Biochemist: The target is citrate lyase subunit gamma: MIEAGTHEKGDVFVSIEEGKREVIVKSKLERLYGDAIRETVEEVTRGIEAKIVVEDLGALDWVLRARLEAAIRKYGGEKI

The starting binder is a nanobody, numbered sequentially rather than by an antibody scheme: EVQLVESGGGLVQAGGSLRLSCVASGIIIDGYPLAWYRQPPGNERDWVATIIGKKIKYADSVKGRFTVSRDNAKNTLYLQMNSLEPEDTATYYCWDIWNHIWGQGTLVTVSS

Computed backbone of the complex, before any changes:
Amino acid sequence: MIEAGTHEKGDVFVSIEEGKREVIVKSKLERLYGDAIRETVEEVTRGIEAKIVVEDLGALDWVLRARLEAAIRKYGGEKI
Amino acid sequence: EVQLVESGGGLVQAGGSLRLSCVASGIIIDGYPLAWYRQPPGNERDWVATIIGKKIKYADSVKGRFTVSRDNAKNTLYLQMNSLEPEDTATYYCWDIWNHIWGQGTLVTVSS
């Protein structure tokens, strides 16, 4: 399992696990921003055919994108 | 200013082979996350294969028949397609996973 980010307020925790592509978004602001977060995750992770879990604790868009990028780099074998 | 240019498509008989090329500019392809997709006539783009670092994953429909490789000196991603079937007929696209850039596509037609 590949992980990036934290479970702290204003952050997002991203995990990537081998398997069929599945995008799971868990956001404390699900009703307000869940669709927007899900759209961003689908866009950023297109081509990553794995199980992707995003646990959002109020992250701004640029934080979300940064954590997704970090997770994808680790998934590809980059040591951070 | 990232650009991906696919080539190598054409008409081939069922059971034949083709090698597609995706020449990249504006990125260094070594280790770079890229994917192949294809769009059959009248359908959506379907995932074919992904290469990221040393990982290579294939769609079930192409496993054992298609092979992805890189030539870092030529900054080029390849898709070797063997044992082609009429169902493989599509426009094939290279996808830049980081920058979200598509190439223009190259048409592969497999006749029975």

Where does it sit?

Structural biologist: Every structure and binding outcome here is a model's prediction, and none is an assay measurement. The nanobody covers the target's R46 to E49 loop, neighbouring helical residues including E43, I72 and Y75, and another loop around E18. Binder residues Y37, T50, K57, W95 and H100 hydrogen bond to the target's backbone, while I52, I97 and W98 supply nonpolar contacts.

Biochemist: What happens in the first trial, with G53R in the binder's CDR2?

Structural biologist: The calculation strongly disfavors it. G53 only grazes target G76, and with arginine the nanobody has no reliable placement. A long, charged side chain may not fit beside the end of that helix.

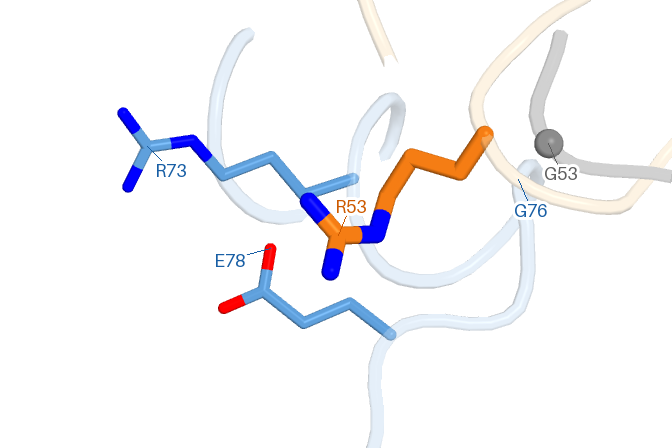
G53R near target R73, G76 and E78, with the old side chain gray, the new one orange and target residues blue. These views use one predicted model apiece and draw its polar contacts as dashes; the description keeps to bonds found in a majority of the models.

Biochemist: What about K55I+H100S?

Structural biologist: That pair is much less likely to bind, by the model. K55 forms a salt bridge with target E18 and lies against Y75, while H100 in CDR3 meets target E43 and V44. Isoleucine has no charge and serine little reach, but the variant's position is uncertain, and either could be responsible.

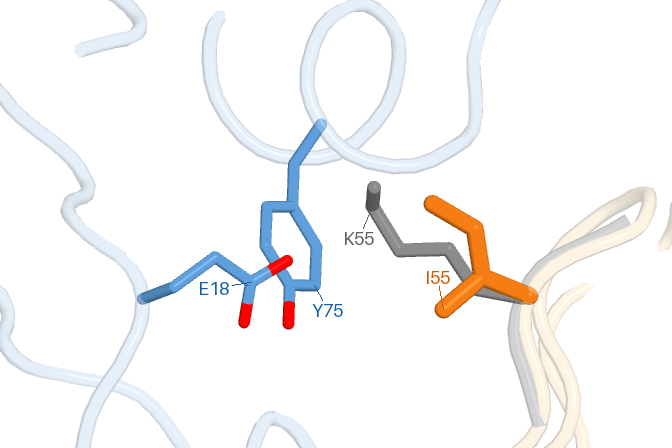
K55I laid onto the earlier design's pose, beside target E18 and Y75.

Biochemist: And G53L+K55P?

Structural biologist: It is heavily disfavored, with no dependable modelled pose. Leucine adds bulk near target G76, while proline removes the charge facing target E18 and restricts the binder's backbone. Either might distort CDR2.

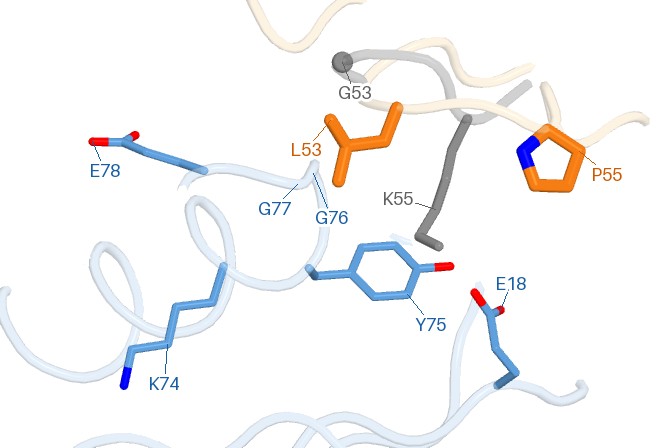
G53L+K55P laid onto the earlier design's pose, near target E18, Y75 and G76.

Biochemist: How does I97Y in CDR3 fare?

Structural biologist: Predicted binding becomes far less likely. I97 rests on target G47 and I48, whereas the tyrosine variant finds no convincing fit. A large ring with a polar tip may be too much so close to the target's backbone.

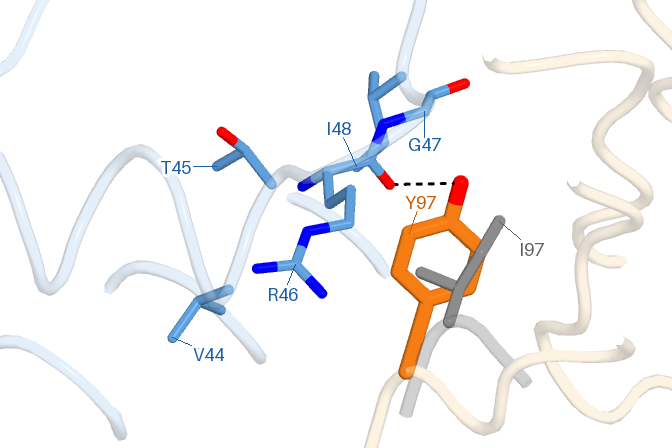
I97Y with target residues V44 through I48.

Biochemist: What does T50H+W95S do?

Structural biologist: The model rates it less likely to bind. T50 in CDR2 hydrogen bonds to the backbone of target G47, and W95 in CDR3 both bonds to and covers target R46. The new arrangement is uncertain. Serine gives up a broad surface, but this trial cannot separate the substitutions.

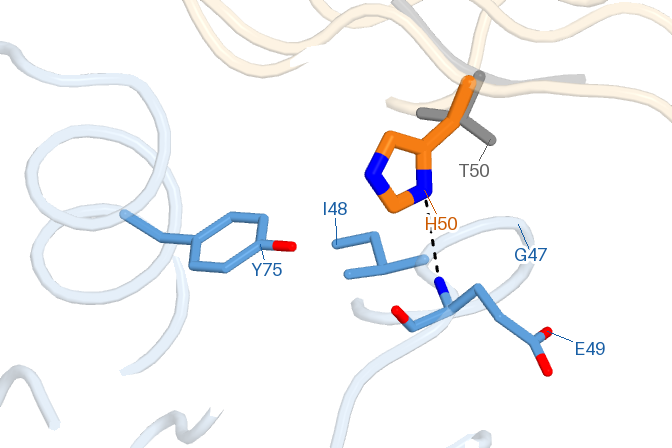
T50H among target G47, I48, E49 and Y75.

Biochemist: And I97K?

Structural biologist: Lysine is sharply disfavored by the calculation, which cannot place the variant reliably. Replacing a hydrophobic contact on target G47 and I48 plausibly buries a charge without a partner.

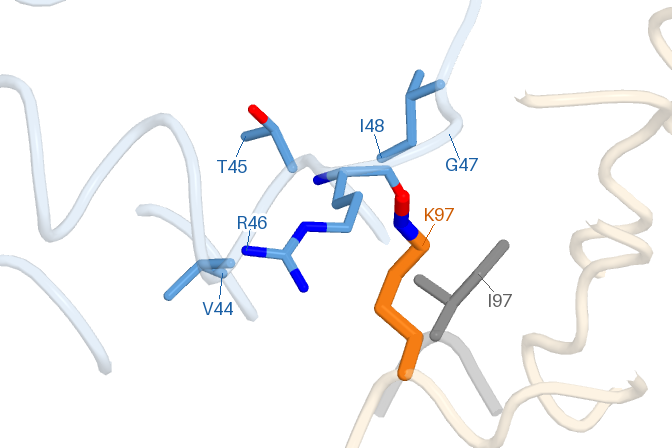
I97K alongside target R46, G47 and I48.

Biochemist: What comes of Y58A+I97F?

Structural biologist: It is less likely to bind, by the model, and its pose is doubtful. Binder Y58 has no consistent target contact, though it could support CDR2. Phenylalanine may crowd target G47 and I48 where isoleucine fits, but neither change is isolated.

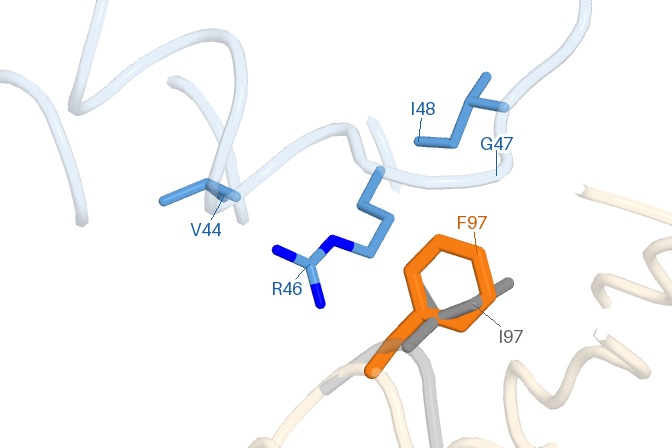
I97F near target V44, R46, G47 and I48.

Biochemist: How about K55L+W98K?

Structural biologist: The calculation disfavors it. L55 still touches target Y75 but cannot form the salt bridge to E18. W98 spreads over target E69, I72 and R73, whereas K98 merely brushes E69, so an opposite charge seems a poor replacement for that packing. Binder K57 also loses its bond to target G19.

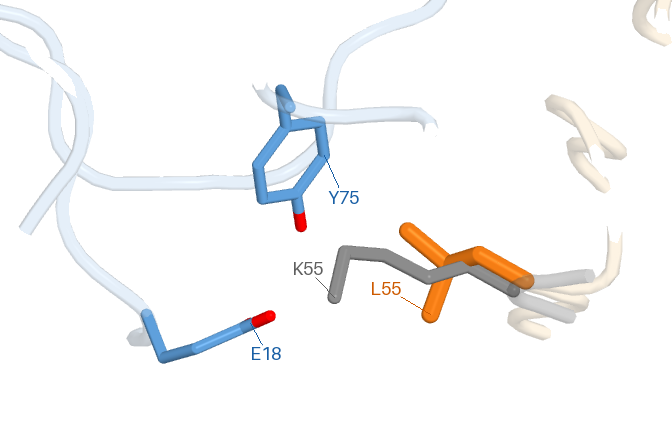
K55L beside target E18 and Y75.

Biochemist: Still working from the starting design, what does W95F give?

Structural biologist: A nanobody more likely to bind, by the model, and it becomes the best design so far. Phenylalanine stays against target R46 while giving up tryptophan's hydrogen bond to that residue's backbone. The bond appears dispensable. A smaller ring may settle more easily, though the contacts alone do not explain the gain.

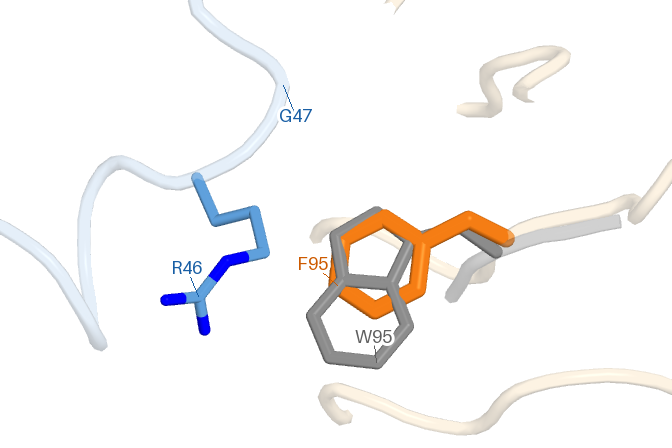
W95F next to target R46 and G47.

Biochemist: With F95 carried forward, what about T50Y+K55R?

Structural biologist: This pair is disfavored in the prediction. Y50 trades threonine's bond to target G47 for contact with I48, E49 and Y75, including a hydrogen bond to Y75. R55 keeps the salt bridge to target E18 and adds a bond to Y75's backbone. Binder K57 loses its own bridge to E18, which may contribute, but a richer interface does not guarantee a better result.

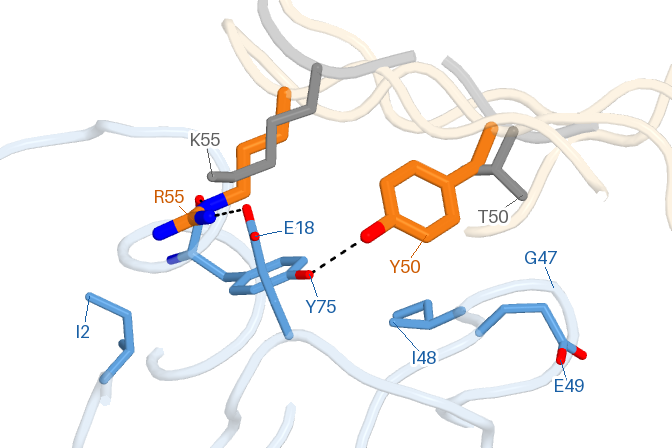
T50Y+K55R with target E18, G47, I48, E49 and Y75.

Biochemist: And G53S?

Structural biologist: The predicted likelihood of binding is essentially unchanged, so glycine stays. Serine, like glycine, only skims target G76. The position apparently accepts a small side chain without gaining from it.

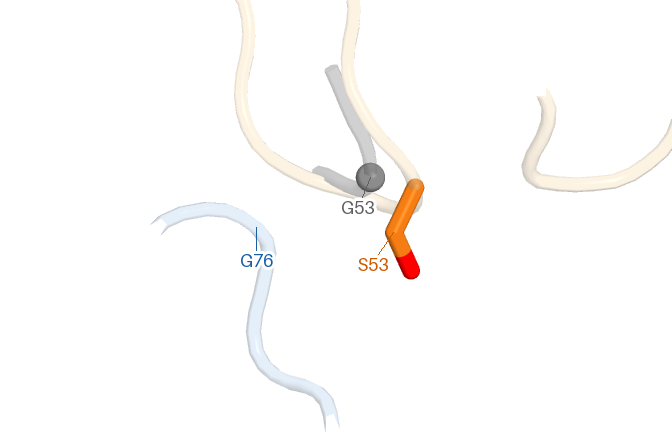
G53S beside target G76.

Biochemist: What happens with F95W+H100Q?

Structural biologist: Binding is less likely, by the model. W95 regains its bond to the backbone of target R46. H100 here bonds to the backbones of target E43 and V44, while glutamine retains only E43. Undoing W95F could account for the decline, so glutamine's share is unclear.

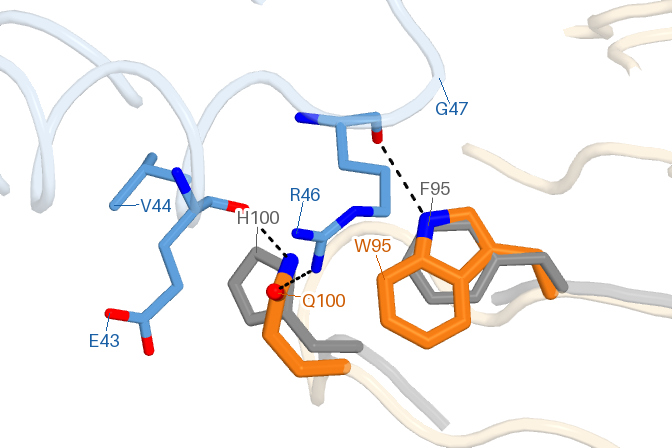
F95W+H100Q near target E43, V44, R46 and G47.

Biochemist: How does I52T in CDR2 turn out?

Structural biologist: It is strongly disfavored by the calculation. I52 lies against target Y75 and G76, and the threonine variant has no trustworthy placement. Both residues branch near the backbone, but threonine is shorter and polar, suggesting that hydrophobic coverage of this helix matters.

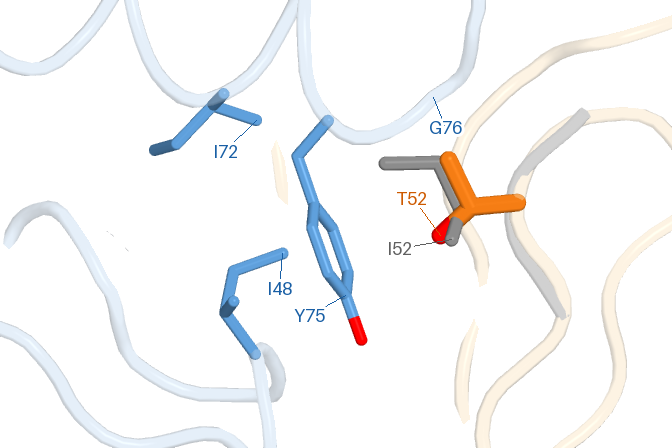
I52T laid onto the earlier design's pose, among target I48, I72, Y75 and G76.

Biochemist: And G53A+K57D?

Structural biologist: The model finds it much less likely to bind and settles on no clear pose. K57 pairs with target E18 and donates hydrogen bonds to the backbones of G19 and E49. Aspartate cannot donate those bonds and brings negative charge near two glutamates. That seems the likelier cause, although alanine is not tested alone.

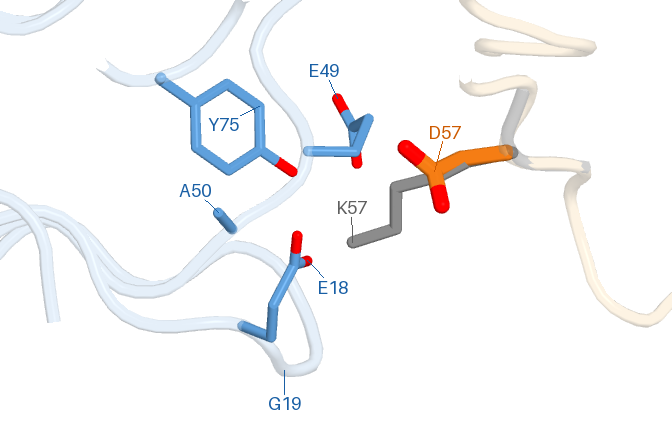
K57D laid onto the earlier design's pose, near target E18, G19 and E49.

Biochemist: What about T50H+W98L?

Structural biologist: The calculation favors it, making this the best design so far. H50 exchanges the backbone bond to target G47 for one to E49, and rests against I48 and E49. L98 keeps target I72 and R73 but leaves E69. Binder P33 now reaches target I72, and framework Y37 and W47 gain contacts with target G47, although both salt bridges to target E18 disappear. Credit belongs to the pair, but the earlier T50H+W95S result may well reflect the serine.

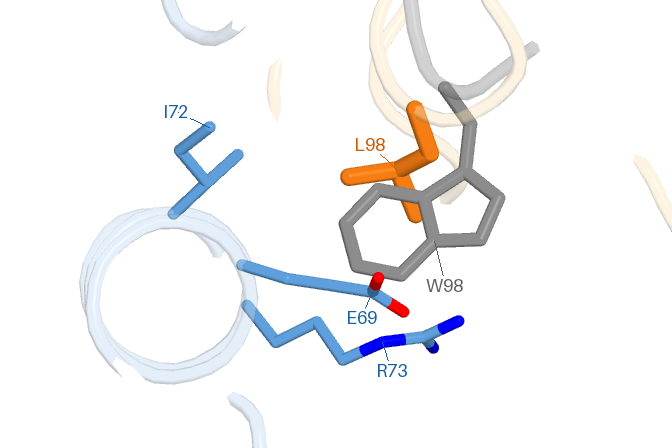
W98L beside target E69, I72 and R73.

Biochemist: Keeping H50, F95 and L98, what does K57R+H100R do?

Structural biologist: It is more likely to bind, by the model, and both substitutions join the best design so far. R57 retains lysine's bond to target G19 and contact with E49, and also leans on G19. R100 replaces histidine's backbone bonds with a salt bridge to target E43, despite approaching the like charge of target R65. Arginine's reach may suit these acidic edges, though the individual contributions are unknown.

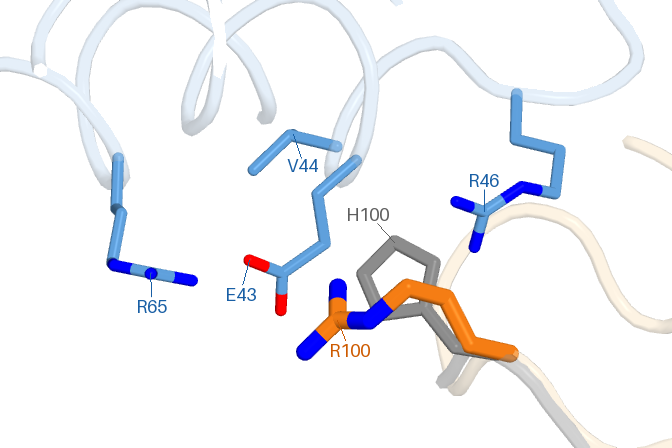
H100R with target E43, V44, R46 and R65.

Biochemist: On that background, how does F95Q fare?

Structural biologist: It is far less likely to bind in the prediction. Glutamine hydrogen bonds to the backbone of target R46 but loses the ring's packing against that residue. Together with W95F, this suggests that covering R46 matters more than bonding to it.

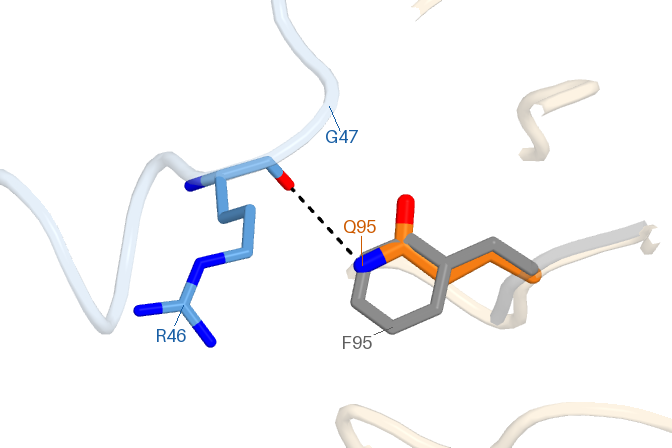
F95Q next to target R46 and G47.

Biochemist: And I97L+L98M?

Structural biologist: The pair is disfavored by the calculation. L97 still meets target G47 and I48, and M98 adds target E69 to I72 and R73. New backbone bonds appear elsewhere, but binder Y37, F95 and R100 lose their packing on target G47, R46 and E43, respectively. Even conservative substitutions may shift how neighbouring residues sit.

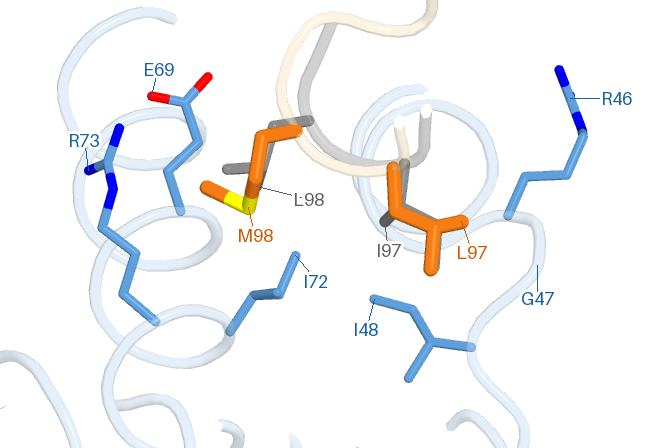
I97L+L98M near target G47, I48, E69, I72 and R73.

Biochemist: Which design comes out best overall?

Structural biologist: The one carrying T50H+K57R+W95F+W98L+H100R, which is much more likely to bind than the start, by the model, and has a confidently predicted interface. Its sequence is: EVQLVESGGGLVQAGGSLRLSCVASGIIIDGYPLAWYRQPPGNERDWVAHIIGKKIRYADSVKGRFTVSRDNAKNTLYLQMNSLEPEDTATYYCFDILNRIWGQGTLVTVSS

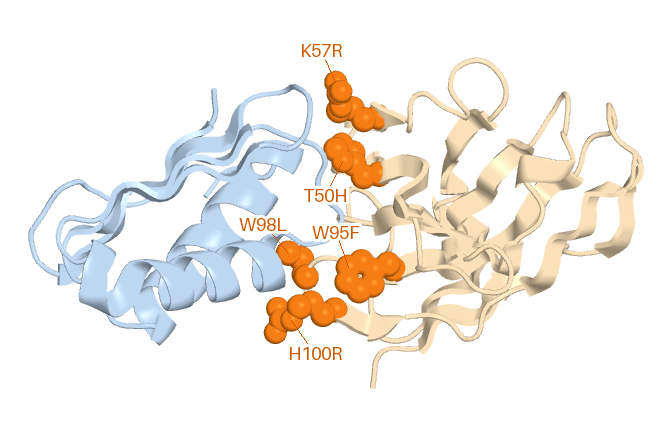
The whole final complex, with the target pale blue, the binder pale orange and side chains that differ from the start as orange spheres.

Biochemist: So what does this target want from a binder?

Structural biologist: The predictions favor close packing around the target's R46 to E49 loop. On the binder, that means phenylalanine at 95 and isoleucine at 97, with Y37, W47 and H50 hydrogen bonding to the loop's backbone. Hydrophobic I52 and L98 cover the adjacent target helix, with L98 and H50 favored as a pair.

At the edges, they favor long, positive side chains: K55 by target E18 and Y75, R57 by target G19 and E49, and R100 at target E43. Binder D60 adds a salt bridge to target K20.

They argue for keeping binder position 53 small, and against polar replacements for the packing at 52 or 95, or rings or lysine at 97. Paired substitutions also caution against an acid at 57 or lysine at 98. An extra hydrogen bond does not appear to repay lost packing at the centre of this site.